Side-chain changes in a minibinder against Maeo_0138

The site on Maeo_0138, a protein from Methanococcus aeolicus, posed a mixed chemical problem. A binder had to pair with an exposed strand and cover its hydrophobic side chains, while also accommodating an acidic helix, a proline-rich loop and scattered positive charges. Every structure and outcome described here was computed, and none came from a binding measurement.

Target sequence: MEKLSFEEGKFAVKFARINIECYLSGVHYVVDDLPPIFKKPRGVFTTLYTYPKRNLRGCIGIPEPVMPLIDALKEASISASVDDPRFPPVGRMELRDITIEISILTPPKLVEANSPADYLEKIKVGRDGLIIEYGTYRGLLLPQVPIEHNWDIGEYLANLCLKAGLPVDTWIKKKVNIYSFESQIFKELSPNGKIVEEK

Starting minibinder, 67 residues: NPDYDELIVLFFDSAEEPHLRVTARKRKGSTKYEVLAELFPAAKGIMTAERRSRRASQILDLFKRMQ

Here is the predicted structure of the unmutated complex.
């Protein structure tokens, strides 16, 4: 599993803050010494909270690993700050009252299954995000989703099928591809303050 | 599609729902780039044309750099 080190996670959070600050100020931001893991394709979410109240202020992600992590982080951080349709754009001075949280997804890995029962053994609710593929149908659920809904594994897989636009029992009746991934979360405890990894 | 190089980006919000799909592509052998930004139903009426266009432009620029 290609997880970021704490130092790499700190880099991601610090980069996101500077990237948003520069964007809001109309300044071009260039990074010279990029840790190698940021050149690899990864999914990412950027979440912004008000400080100290901790109300959601923006959250946008690109969960599929279709571009280098650094590019996904650039796009997700800007989108969360100015392009989340639920919220007005973050103001230039407002960022001083915002904490940043970065969720970085591990590369999806095929869940090897000889029968549907193998999914029940190999997938852990609360740990694993899932992607299903069947023909042109594709669905994705993040690791926290089944916890938030109190789903068991059968409900999780049924809802994954629904996300893909598939009948809820497709994972039982058809040969599907299911990929698993995990999430690492790095966050500021206060605006531009100490950064920690949430376990 | 074997005739195109493509980058397809799905943007999700905190509700873990996709709200925007941006497709940037170029036919192989062509110098012409195309971009399409499509809203999912949940984002219709709340995502402005300006915000959608901005995301499309950024993804197109990224796709060009990846070529």
């Amino acid at each position: 599993m290609e997880k970021l080190s704490f130092e790499e996670g700190k880099f991601a959070v610090k980069f996101a803050r500077i990237n948003i600050e520069c964007y809001l100020s109309g300044v071009h931001y260039v990074v010279d010494d990029l840790p190698p893991i940021f050149k690899k394709p990864r999914g990412v979410f950027t979440t912004l909270y008000t400080y100290p109240k901790r109300n959601l202020r923006g959250c946008i992600g690109i969960p599929e690993p279709v571009m280098p992590l650094i590019d996904a982080l650039k796009e997700a951080s800007i989108s969360a700050s100015v392009d989340d349709p639920r919220f007005p754009p973050v103001g230039r001075m407002e960022l001083r009252d915002i904490t940043i949280e970065i969720s970085i997804l591990t590369p999806p890995k095929l869940v090897e299954a000889n029968s549907p029962a193998d999914y029940l053994e190999k997938i852990k609710v609360g740990r694993d995000g899932l992607i299903i593929e069947y023909g042109t149908y594709r669905g994705l659920l993040l690791p926290q989703v089944p916890i938030e809904h109190n789903w068991d594994i059968g409900e999780y897989l049924a809802n994954l099928c629904l996300k893909a636009g598939l009948p809820v029992d497709t994972w039982i009746k058809k040969k599907v591809n299911i990929y698993s991934f995990e999430s690492q979360i790095f966050k500021e405890l206060s605006p531009n303050g100490k950064i920690v990894e949430e376990k | 599609n074997p005739d195109y190089d493509e980058l397809i980006v799905l943007f999700f919000d905190s509700a873990e729902e996709p709200h925007l799909r941006v497709t940037a592509r170029k036919r192989k052998g062509s110098t012409k780039y195309e971009v399409l930004a499509e809203l999912f139903p949940a984002a219709k009426g709340i995502m402005t044309a300006e915000r959608r266009s901005r995301r499309a432009s950024q993804i197109l620029d990224l796709f060009k750099r990846m070529q």

Each trial changed the baseline, meaning the best design so far, and was compared with it. Changed residues always belong to the binder, and their contact partners to the target.

Trial 1. L7W+R51N changed Leu7, which touched target Val66, and Arg51, which formed a salt bridge with Asp83 and hydrogen bonds to the backbone of Val82, Asp84 and Phe87. The variant was predicted to bind far more weakly. Trp7 added contact with Met67, but Asn51 reached only Asp83. Losing arginine's charge and reach was the likely cause, although neither change was tested alone.

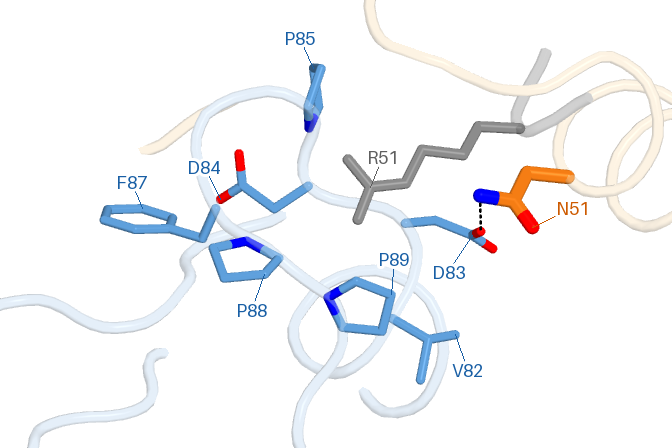
R51N beside target Val82 to Pro89, with the old side chain gray, the new one orange and target residues blue. Dashes in these pictures mark polar contacts in a single prediction; the text follows the consensus of the predictions, so the two can differ.

Trial 2. F12A+S14E+R51K altered Arg51 along with Phe12, which lay against target Phe45 and Pro63, and Ser14, which touched Cys59 and hydrogen-bonded to Arg86. Predicted binding was about the same. Ala12 kept a backbone hydrogen bond to Gly61, and Glu14 formed a salt bridge with Arg86. That gain may have offset the contacts Lys51 lost with the target loop.

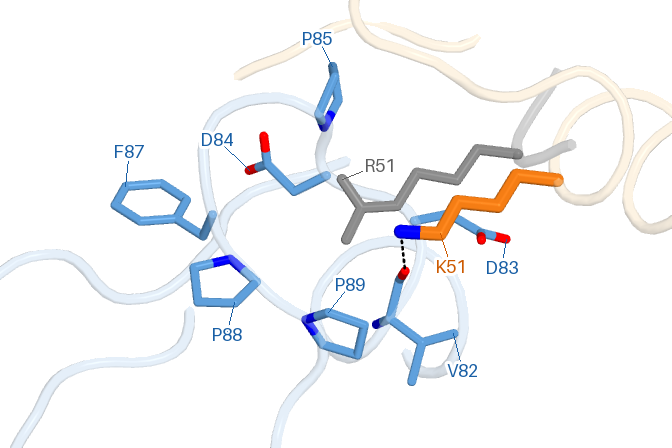
R51K beside target Val82, Asp83, Asp84 and Phe87.

Trial 3. S14I+I46D+R51K replaced Ser14 near target Arg86, Ile46 on Pro85 and Arg51 at Asp83. This design was predicted to bind far more weakly. It gave no reliable pose, so contacts could not explain the result. Placing a carboxylate against the nonpolar proline was one plausible cost.

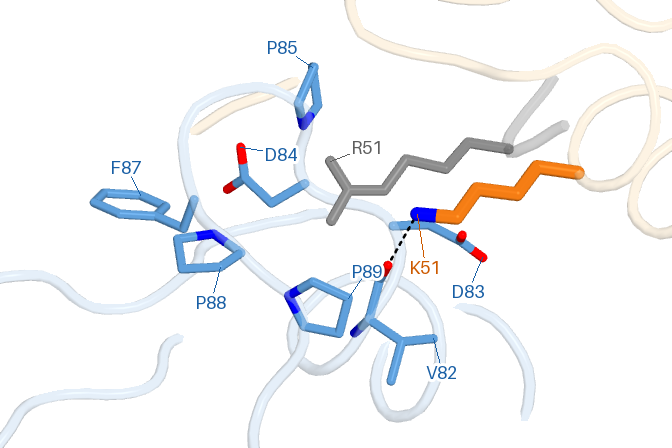
R51K with the target stretch from Val82 to Pro89.

Trial 4. S14M+E16Q changed Ser14, by target Cys59 and Arg86, and Glu16, which touched Leu142 and Val145 near the like-charged Glu148. The pair was predicted to bind more tightly and became the baseline. Met14 reached Leu56, while Gln16 lay along Leu140, Leu141 and Leu142 and hydrogen-bonded to the Leu142 backbone. Better hydrophobic cover and less repulsion may both have helped.

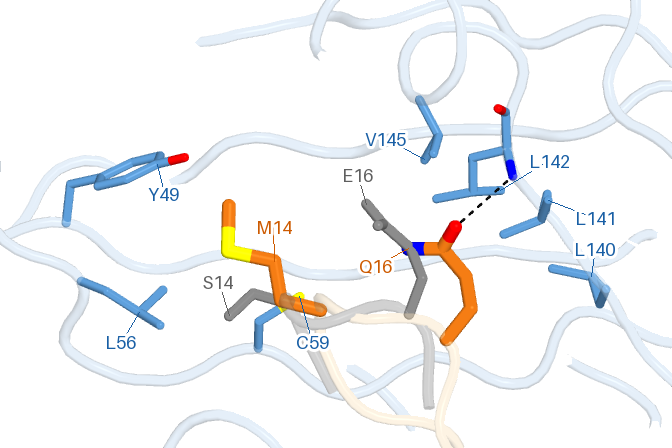
S14M+E16Q among target Leu56, Cys59 and Leu140 to Leu142.

Trial 5. F12A+Q58R removed the Phe12 ring from target Phe45 and Pro63 and replaced Gln58, which only grazed Glu75. The result was predicted to bind far more weakly. No trustworthy arrangement of the complex emerged, leaving the cause unknown.

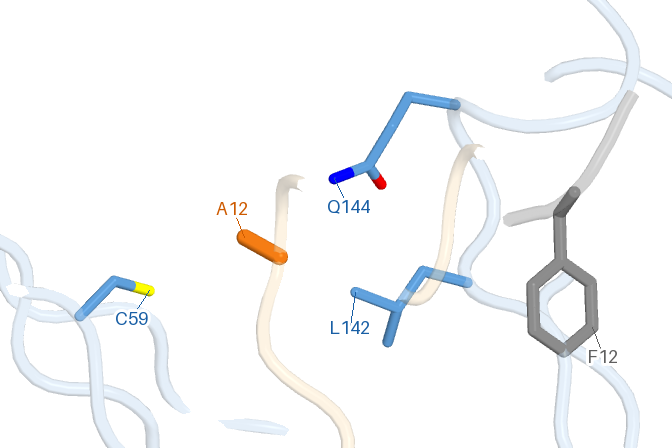
F12A near target Cys59, Leu142 and Gln144, with the old binder overlaid on the new pose.

Trial 6. F12A+M14E removed the same ring and replaced Met14, which rested on target Leu56 and Cys59. Predicted binding barely moved. Glu14 and the binder's Asp13 both formed salt bridges with Arg86, but the binder's Arg55 lost its bridges to Glu75 and Asp83. Gains and losses may have cancelled.

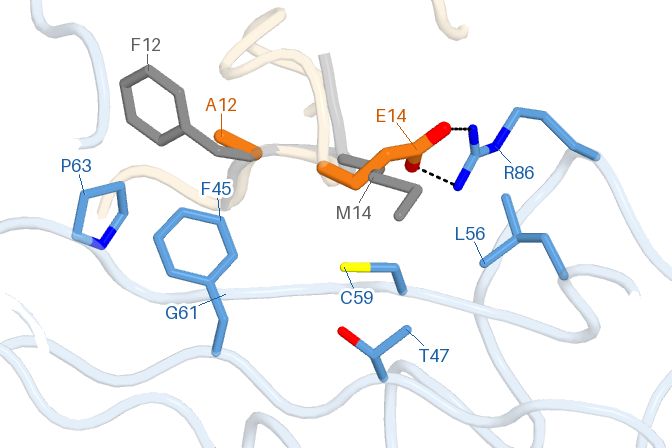
F12A+M14E with target Phe45, Leu56, Cys59, Pro63 and Arg86.

Trial 7. L10I+F12A+M14E repeated those changes and also altered Leu10, which skimmed target Gly61 to Glu64. Again the design was predicted to bind about as tightly as the baseline. Glu14 paired with Arg86, and Ile10 stayed peripheral, suggesting that its different branching mattered little.

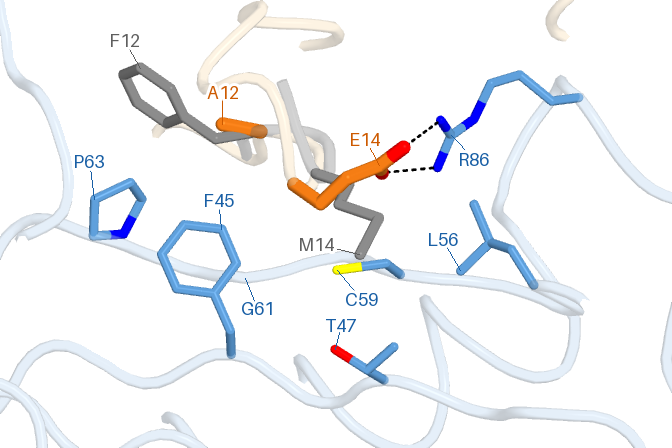
F12A+M14E beside target Phe45, Cys59, Gly61 and Arg86.

Trial 8. M14E+Q58R replaced Met14, on target Leu56 and Cys59, and Gln58, at the edge of Glu75. Predicted to bind more tightly, this variant became the baseline. Glu14 kept methionine's partners and added the Arg86 salt bridge. Arg58 bridged Glu75 and Asp83, hydrogen-bonded to Tyr23 and Ser79, and leaned on Ile78. Each new charge faced an opposite one, a likely reason for the gain, though their shares could not be separated.

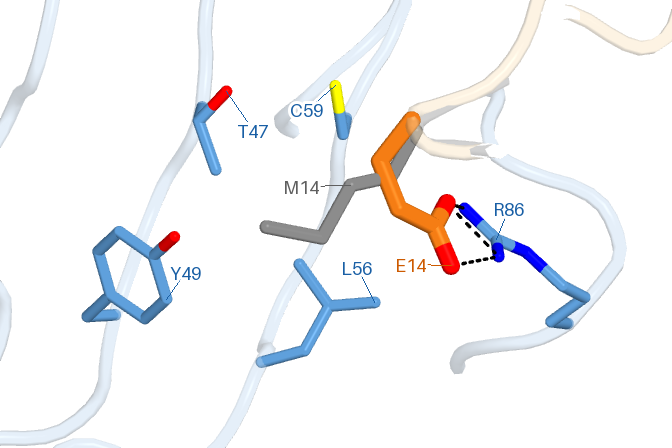
M14E among target Leu56, Cys59 and Arg86.

Trial 9. F12A+A15R changed Phe12, on target Phe45 and Pro63, and Ala15, whose backbone hydrogen-bonded to Lys163. Predicted binding was essentially unchanged. Both positions kept their backbone bonds, which perhaps explained the tolerance, although Arg15 sat near the like-charged Arg86. Binder Ala12 and Arg58 coexisted here, so trial 5 did not reflect a general incompatibility.

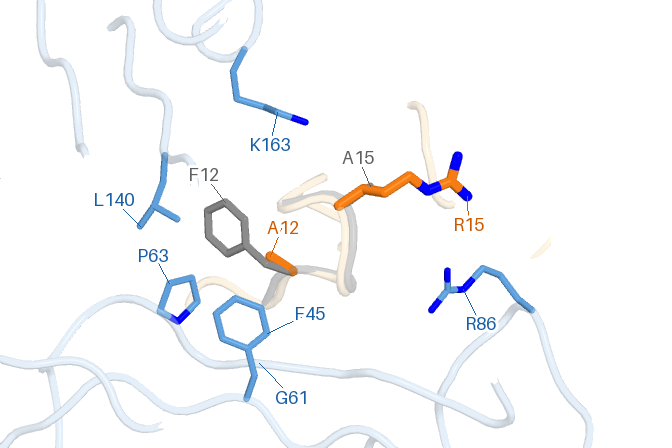
F12A+A15R with target Phe45, Pro63, Arg86 and Lys163.

Trial 10. Q16G+E17D removed the Gln16 side chain from target Leu140 to Leu142 and shortened Glu17, the salt-bridge partner of Lys163. The variant was predicted to bind about as tightly as before. Gly16 made little contact, but Asp17 held the bridge and the binder's Asp13 gained one with Arg86. Covering these leucines appeared dispensable.

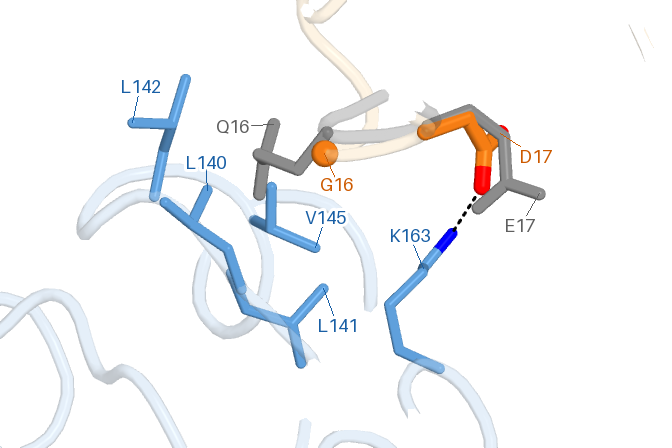
Q16G+E17D beside target Leu140 to Leu142 and Lys163.

Trial 11. A15R+Q16G+R55M changed Ala15 at target Lys163, Gln16 on the leucines, and Arg55, which hydrogen-bonded to Ser79 and the Asp83 backbone. This combination was predicted to bind more tightly and was carried forward. Met55 rested against Asp83, Arg15 lay near Arg86, and the binder's Asp13 bridged to Arg86. A15R and Q16G had each appeared in neutral trials, hinting that Met55 helped, perhaps by easing charge crowding beside binder Arg58. No variant isolated it, however.

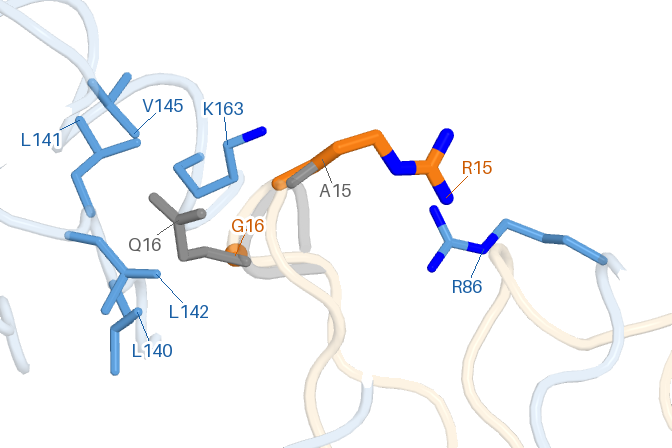
A15R+Q16G near target Arg86, Leu140 to Leu142 and Lys163.

Trial 12. G16D+I46W enlarged Gly16, which scarcely reached target Leu140 and Lys163, and Ile46, which sat on Pro85. The design was predicted to bind far more weakly. Asp16 contacted Leu141, Leu142 and Val145, and Trp46 covered Pro85 and Arg86. However, binder Glu17 lost its Lys163 bridge, and binder Arg51 lost its packing against Asp83 and Pro89. A carboxylate among hydrophobic groups, or a bulky ring disturbing its neighbors, could have been responsible.

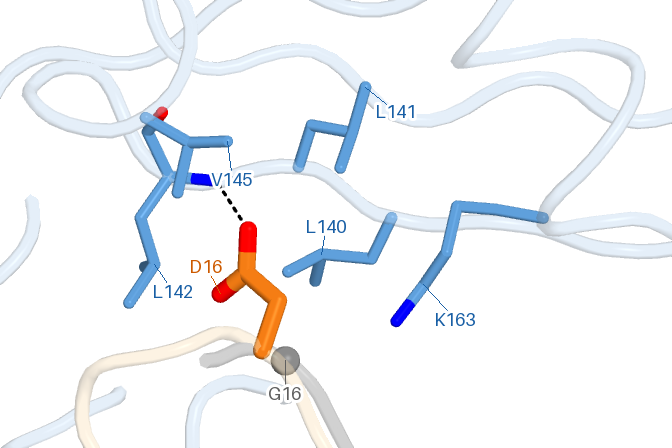
G16D among target Leu141, Leu142, Val145 and Lys163.

Trial 13. F12A+E34T changed Phe12, against target Phe45 and Pro63, and Glu34, which had no lasting target contact. Predicted binding held level. Ala12 still touched both partners and bonded to the Gly61 backbone, while Thr34 stayed clear of the interface. Strand pairing seemed to matter more here than the aromatic ring.

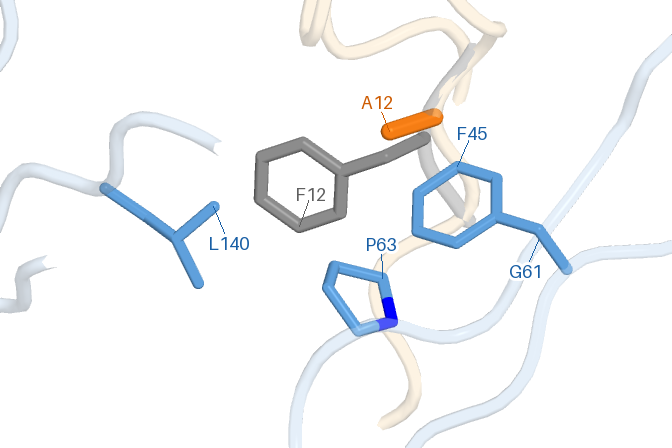
F12A with target Phe45, Gly61, Pro63 and Leu140.

Trial 14. F12A+H19L combined the same truncation with a change to His19, which touched target Pro85. No clear difference in binding was predicted. Ala12 retained its partners, whereas Leu19 left Pro85 and only brushed Ile60, suggesting that the histidine contributed little.

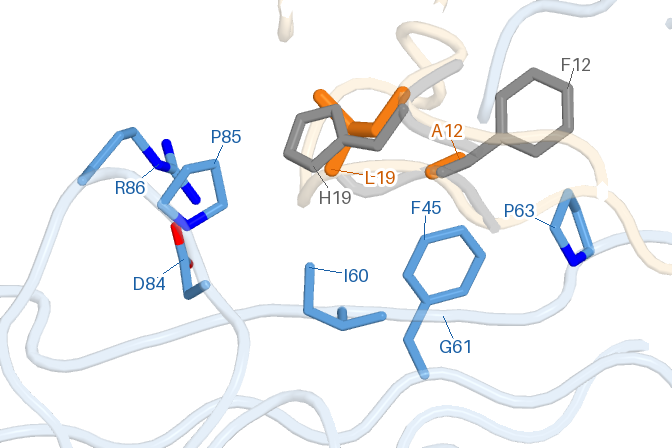
F12A+H19L beside target Phe45, Ile60, Pro63 and Pro85.

Trial 15. L7Y+F12M replaced Leu7, on target Val66, and Phe12, on Phe45 and Pro63. The variant was predicted to bind about as tightly as the baseline. Tyr7 hydrogen-bonded to the Val66 backbone and touched Met67, while Met12 also reached Leu140. These contacts apparently matched the old ones in value. Tolerance of an aromatic residue at binder position 7 also pointed toward R51N as the problem in trial 1.

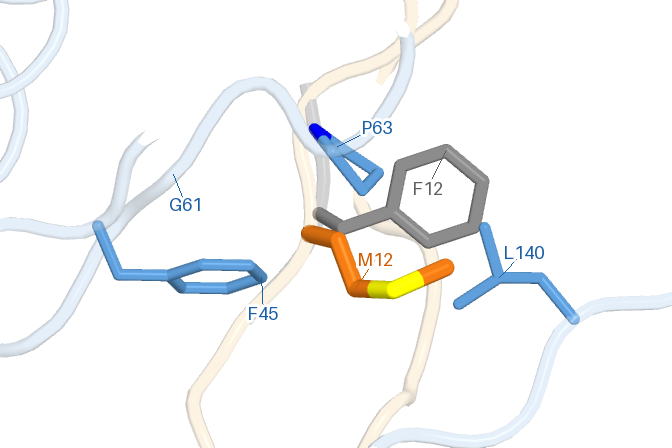
F12M among target Phe45, Gly61, Pro63 and Leu140.

Trial 16. R58T+L62H changed Arg58, which bridged target Glu75 and Asp83, and Leu62, which lay against Met67 and Asp71. This design was predicted to bind far more weakly. Thr58 reached only Glu75, while His62 touched Met67 and Pro68 and hydrogen-bonded to the Val66 backbone. Loss of the arginine network was the likeliest cause, though the more polar histidine may have contributed.

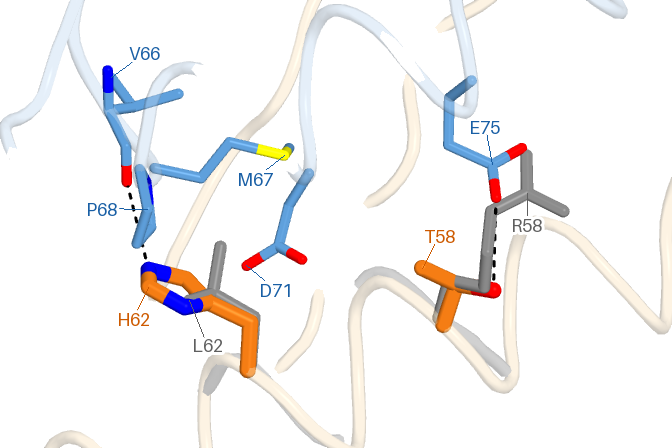
R58T+L62H near target Val66, Met67, Asp71 and Glu75, with the old binder overlaid on the new pose.

The best design overall came from trial 11. It differed from the start by S14E+A15R+E16G+R55M+Q58R and was predicted to bind far more tightly than the start, with a confidently modelled interface.

Final sequence: NPDYDELIVLFFDERGEPHLRVTARKRKGSTKYEVLAELFPAAKGIMTAERRSRMASRILDLFKRMQ

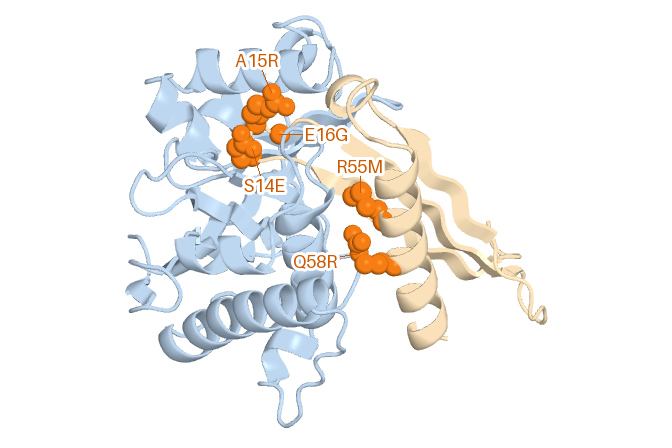
The final complex, with the target pale blue, the binder pale orange and side chains that differ from the start as orange spheres.

The predictions favored long, positive side chains at binder positions 51 and 58. Arg51 bonded to the target backbone at Val82, Asp84 and Phe87, while Arg58 spanned Glu75 and Asp83. Binder Arg54 supported them at target Asp83, and neutral methionine suited position 55. In the binder loop, the favored design placed acids at positions 13 and 14 against target Arg86, and another at 17 against Lys163.

Hydrophobic binder residues completed the modelled interface: Val9, Phe11 and Leu62 covered target Ile60, Ile62 and Met67, while binder Ile46 and Met47 covered target Pro85. Binder position 12 paired with the target strand through its backbone and usually tolerated losing its ring. The predictions argued against short polar residues at 51 or 58 and against a charged or very bulky residue at 46, although each of these was tested only alongside other changes.